# Reading a nanobody interface on a YncE family protein

The target is a YncE family protein from Bacillus cereus, possibly a single domain of it.

Target sequence: MAYVTHQNTYNVSIIDTSTNMVTTTVTVGTQPSGVAITPDGSLAYVVNRISNNVSVIDTSTNMVTTTVTVGDGPRGVAITPDGLFAYVTNQYSNNVSVIDTSSNTVIATVLVDSRPAGIAIK

The binder is a nanobody of 120 residues.

Starting design: QVQLQESGGGLVQAGGSLRLSCAASGSTSSINAMGWYRQAPGKEREFVAGISSRGWTDYADSVKGRFTISRDNDTVYLQMNSLKPEDTAVYYCAADVQRLTPPPTIEIYWGQGTQVTVSS

Here is the predicted structure of the unmutated complex.
């Protein structure tokens, strides 16, 4: 399954990769942008730029189970290889929120230089 | 249980200005963001501008420098300057609303829409 954000909406489309057809849409927040999936495939983290939060989607049900408030204008998200943490770049507050994926709470906020955008974690 | 009422649409000549208003009522304390979308005949609804509950804003590239979104309490405004015929559409106000009971998901509420027509 592929999870596709739509920047001009508030939806995520879910594509069945065996048929290349959209099967479901999931409502998230305003201006979804970044999306990342935990290594075990169980959760998807969708960044909502204008809502200043992250929607957490249970991939077995395709339902949002929680929403995590982060900094201003979040854009990118990446999940650590062990699946324990999600890092969200907050473009307009010049920091990165670190989310504990077991509790879905922000446990740290890391200051960075202005307007961080994309993020990847080795 | 958020209701949105748009106003301010109408007919204007190219180069002119209009100001749209969207008044929110009901359970407005749970609104995370409000914004404007537009839909021209035969086209998909597209994002125009949004404002977060913390006050920062974003715009579609096609309107940057011409449109300004602002908020006063539960009313959101869209100042539209230097209007072009391409801006002709029905303009919809939207609000994303945090559910107060589990699961803490987002619901999107829409207004009825207001017609903006820009003549050449």

The target's site combines strand residues, including T27, N52 and V64 to T67, with loops at N8 to Y10, V28 to Q31, R49 to S51, V70 to D72, and Y92. Numbering is sequential along each chain, with no antibody scheme.

All structures and outcomes here are computed, so they are plausible estimates and not measurements. Each trial makes one replacement in the current lead, the best design so far.

## Trial 1: P to T at position 104

The binder's P104, in CDR3, rests against target T66. What does a polar threonine do here?

The ranking hardly moves, and the lead stays. T104 hydrogen bonds to target T66 and T67, but these bonds may only repay the cost of displacing water.

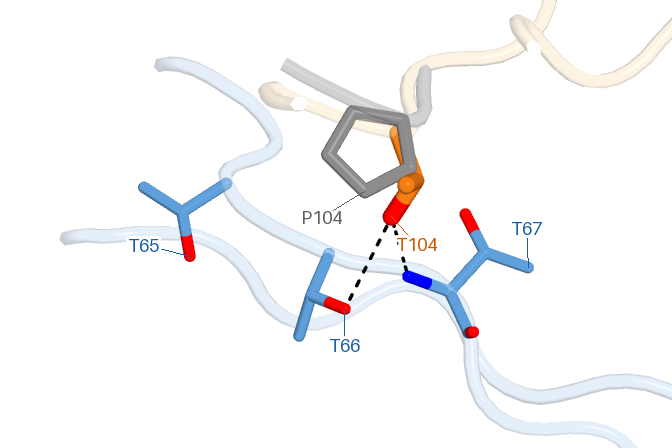
P to T at position 104 beside target T65, T66 and T67, with the old side chain gray, the new one orange and target residues blue. Throughout, dashed lines are the polar contacts of just the one model drawn; the text follows the consensus of the predictions, so the two can differ.

## Trial 2: R to H at position 54

In CDR2, R54 lies against target N52, hydrogen bonds to the backbone of V70 and G71, and forms a salt bridge with D72. Can histidine stand in?

The design ranks worse, with no reliable placement on the target. Shorter and mostly uncharged, histidine probably cannot sustain that network.

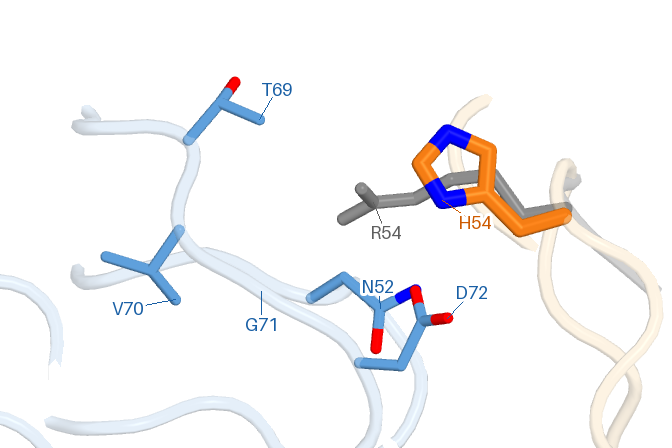
R to H at position 54, with target N52 and T69 to D72.

## Trial 3: G to I at position 50

The binder's G50, in CDR2, only grazes target I50. What happens with a hydrophobic side chain there?

The modelled interface deteriorates, and no trustworthy pose emerges. Isoleucine, branched close to its backbone, may fit badly beside the target's polar T30 and Q31.

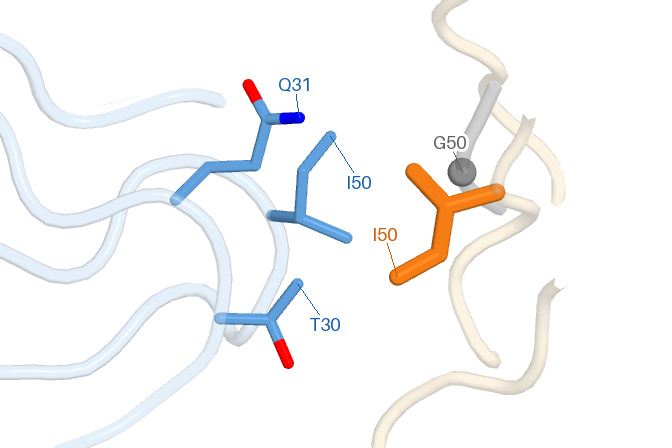
G to I at position 50, with target T30, Q31 and I50.

## Trial 4: D to Q at position 58

D58 of CDR2 pairs with the charge of target R49 and touches target I50. Will a neutral amide serve?

This variant ranks worse and cannot be docked with confidence. Loss of the salt bridge is the likely cause, though glutamine is also longer.

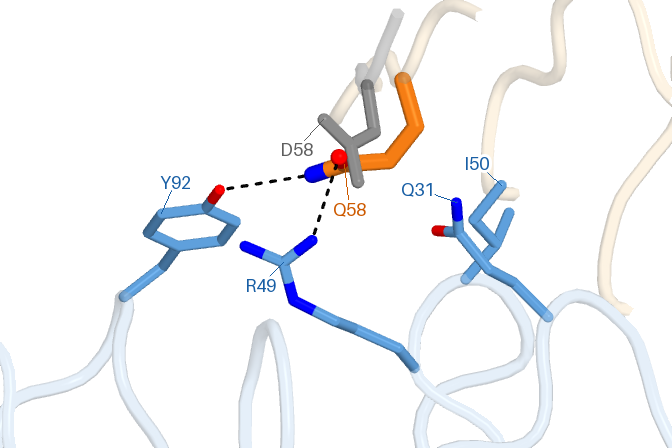
D to Q at position 58, with target Q31, R49, I50 and Y92.

## Trial 5: R to N at position 54

The binder's R54 still reaches target N52, V70, G71 and D72. How does asparagine fare in its place?

It ranks worse, leaving the pose uncertain. Like histidine, it lacks arginine's reach and dependable positive charge, which suggests that one or both matter.

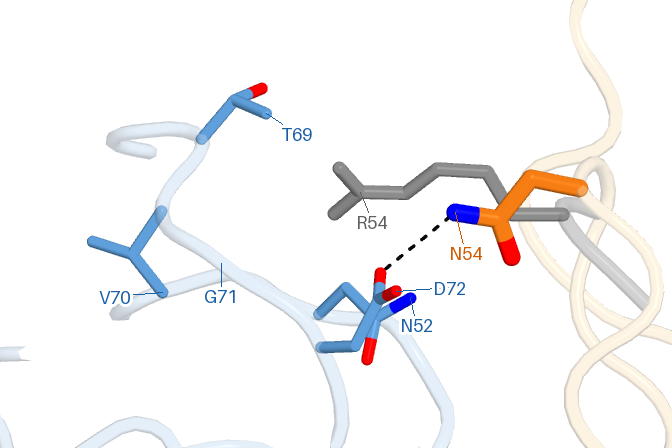
R to N at position 54, with target N52 and T69 to D72.

## Trial 6: N to G at position 32

N32, in CDR1, leans on target S51. What follows from removing its side chain?

The design ranks about level and is not kept. G32 makes no lasting contact, and the binder's R54 and D96 each lose a hydrogen bond, so the N32 side chain seems dispensable in this lead.

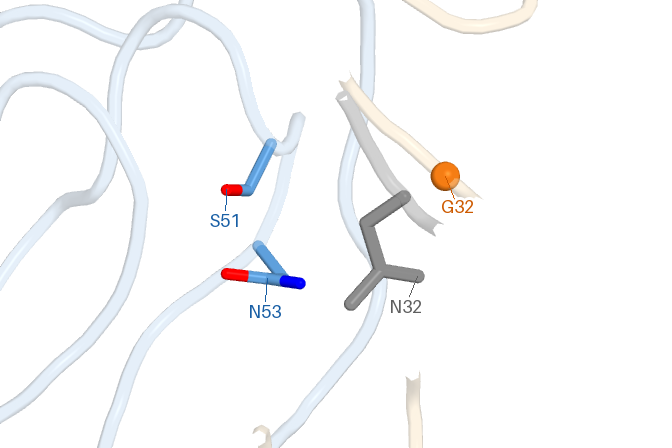
N to G at position 32, with target S51 and N53.

## Trial 7: S to N at position 52

The binder's S52, in CDR2, sits against target I50. How does a larger polar residue behave?

The modelled interface deteriorates, with no convincing pose. Space beside target I50 may be too tight for the amide.

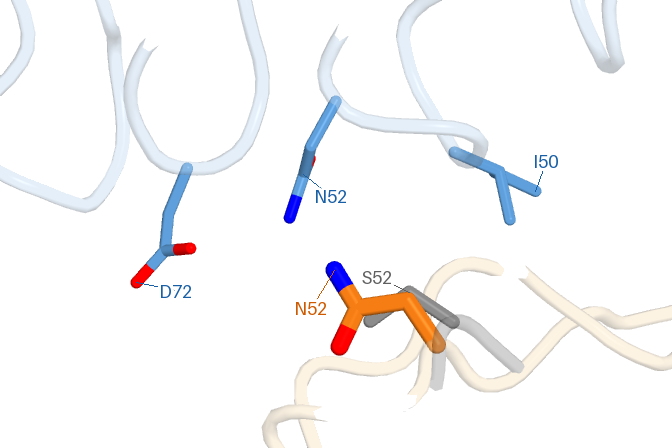
S to N at position 52, with target I50, N52 and D72.

## Trial 8: G to N at position 50

The binder's G50 makes only faint contact with target I50. What does asparagine make of this spot?

The design ranks better and becomes the current lead. N50 nestles against target T30 and I50 and hydrogen bonds to Q31. Nearby, the binder's A33 shifts from target I50 to T30, and its P104 gains a backbone bond with T67. Asparagine probably fills the gap while offering the polar groups that isoleucine lacks.

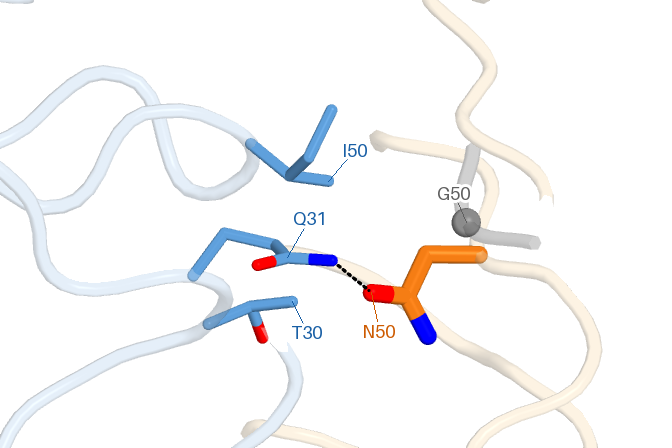
G to N at position 50, with target T30, Q31 and I50.

## Trial 9: I to V at position 106

I106, in CDR3, presses on target V28. Does one carbon fewer matter?

The ranking is essentially unchanged, and the lead stands. V106 merely brushes target V28 and T67, and the binder's N50 loses its bond to Q31, apparently at little cost.

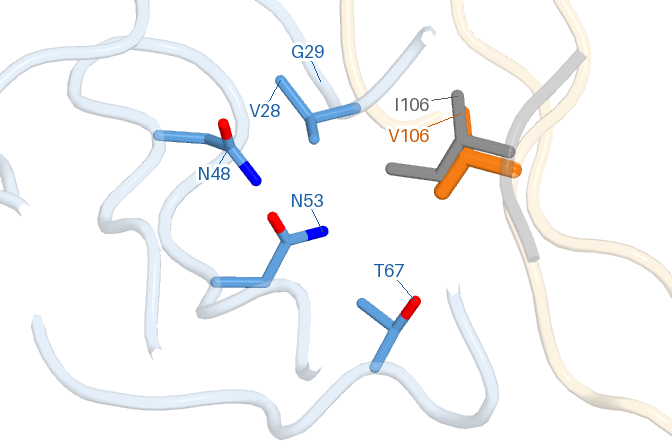
I to V at position 106, with target V28, G29, N48, N53 and T67.

## Trial 10: S to P at position 52

The binder's S52 remains against target I50. What does a rigid ring do here?

The result ranks worse. P52 still touches target I50, but three binder neighbours lose contacts: N50 with target Q31, W56 with D72, and D58 with I50. Proline may distort CDR2, and both replacements suggest that this position suits a small residue.

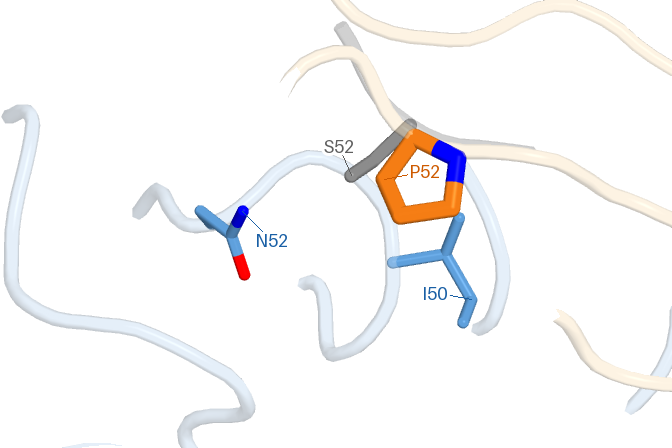
S to P at position 52, with target I50 and N52.

## Trial 11: P to K at position 104

The binder's P104 now touches target T66 and hydrogen bonds through its backbone to T67. How does a long, charged side chain compare?

The modelled interface improves, making this the current lead. K104 keeps the backbone bonds and gives up the T66 contact, while the binder's Q98 settles against T67. Lysine forms no salt bridge, and the contacts do not clearly explain why it helps when threonine, in an earlier lead, does not.

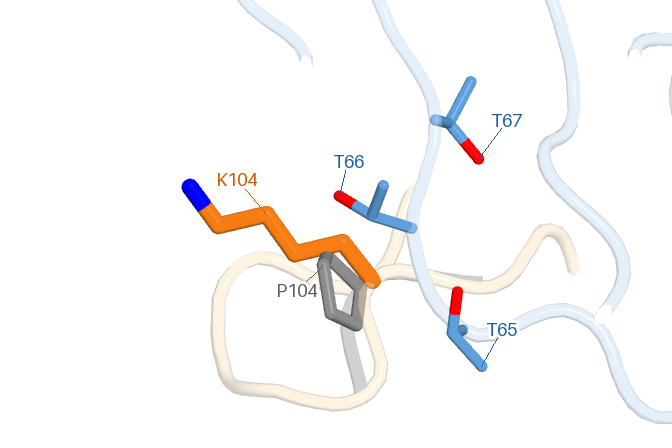
P to K at position 104, with target T65, T66 and T67.

## Trial 12: D to E at position 96

D96, in CDR3, hydrogen bonds to target S51 and to both the backbone and side chain of T30. What comes of the same charge on a longer arm?

The design ranks worse. E96 retains those bonds and also touches target G29, but the binder's N32 leaves S51 and its P103 leaves T65. The extra length may nudge neighbouring loops out of place.

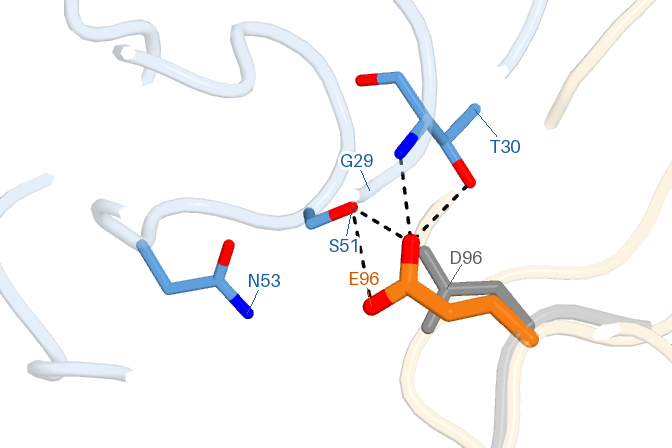
D to E at position 96, with target G29, T30, S51 and N53.

## Trial 13: A to P at position 94

A94, at the base of CDR3, contacts target Y10. What does proline bring?

It ranks better and joins N50 and K104 in the current lead. P94 still meets target Y10, while the binder's Y37 moves its hydrogen bond from Y10 to the backbone of N8. Proline plausibly stiffens the loop's base and gives the aromatic ring a nonpolar partner.

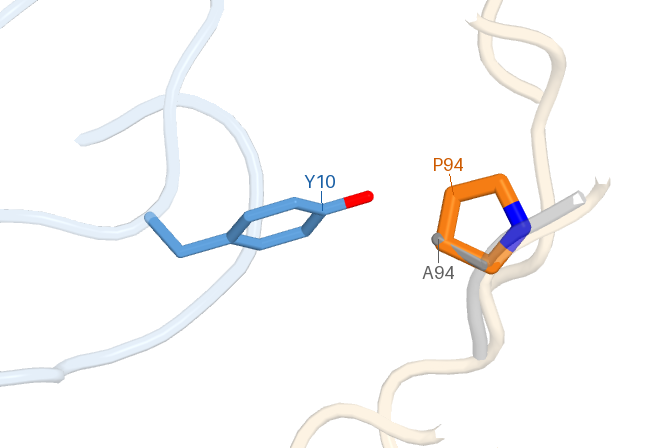
A to P at position 94, with target Y10.

## Trial 14: I to V at position 106

In this lead, the binder's I106 covers both target V28 and G29. How does valine do in that setting?

Here the modelled interface deteriorates. V106 only skims target T27, V28, G29 and T67, although the binder's Q98 gains a hydrogen bond to T67. Isoleucine now touches more than in trial 9, so shortening it may cost more.

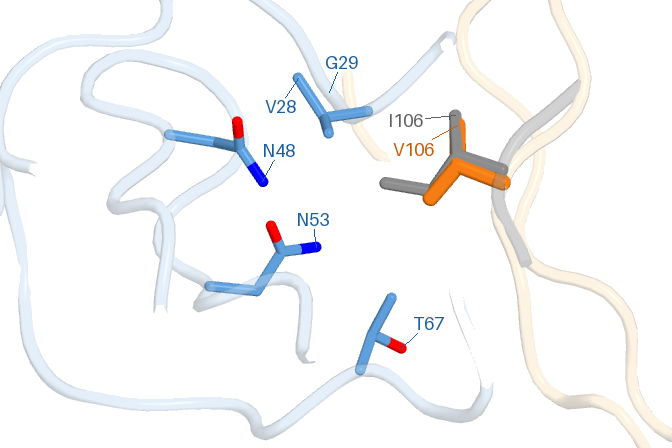
I to V at position 106, with target V28, G29, N48, N53 and T67.

## Trial 15: D to E at position 96

The binder's D96 still bonds to target T30 and S51. What does glutamate do with P94 close by?

The design ranks far worse. E96 again keeps the bonds and touches target G29, but the binder's N32 loses S51 and its I106 loses G29. A stiffer loop might absorb the added length less easily, though the contacts alone do not account for so large a drop.

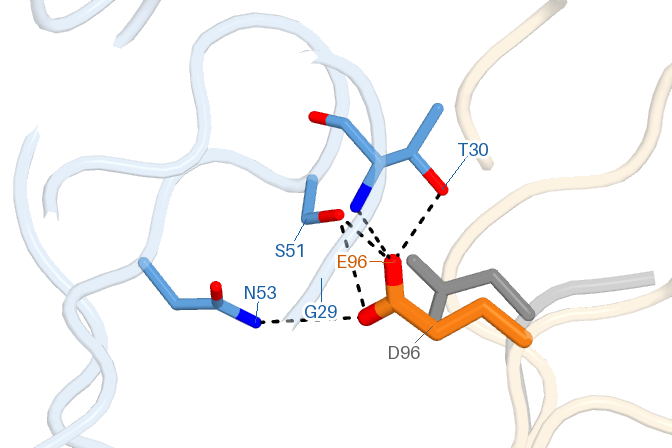
D to E at position 96, with target G29, T30, S51 and N53.

## The resulting design

The best design is that of trial 13, carrying G to N at position 50, A to P at position 94 and P to K at position 104. It ranks far better than the start, with moderate confidence in its predicted interface.

Final design: QVQLQESGGGLVQAGGSLRLSCAASGSTSSINAMGWYRQAPGKEREFVANISSRGWTDYADSVKGRFTISRDNDTVYLQMNSLKPEDTAVYYCPADVQRLTPPKTIEIYWGQGTQVTVSS

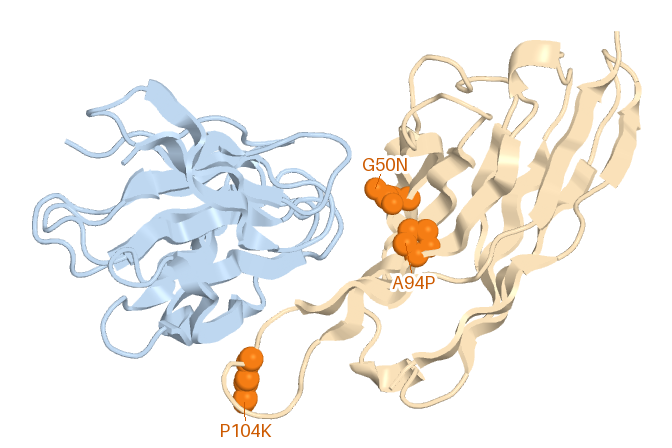
The whole final complex, with the target pale blue, the binder pale orange and side chains that differ from the start as orange spheres.

## What this target wants

The predictions favor complementary charges in CDR2: the binder's R54 opposite target D72, and its D58 opposite R49. Between them they favor a small serine at binder position 52, while a polar asparagine at position 50 meets target T30 and I50.

In CDR3, they favor a short aspartate at position 96 for target T30 and S51, isoleucine at 106 over V28 and G29, and lysine at 104, whose backbone bonds to T67. Proline suits position 94, joining the binder's Y37, I108 and W110 around target Y10, though those three are untested.

They argue against removing either CDR2 charge, placing isoleucine at binder position 50, putting asparagine or proline at 52, lengthening 96, or shortening 106 once it covers target G29.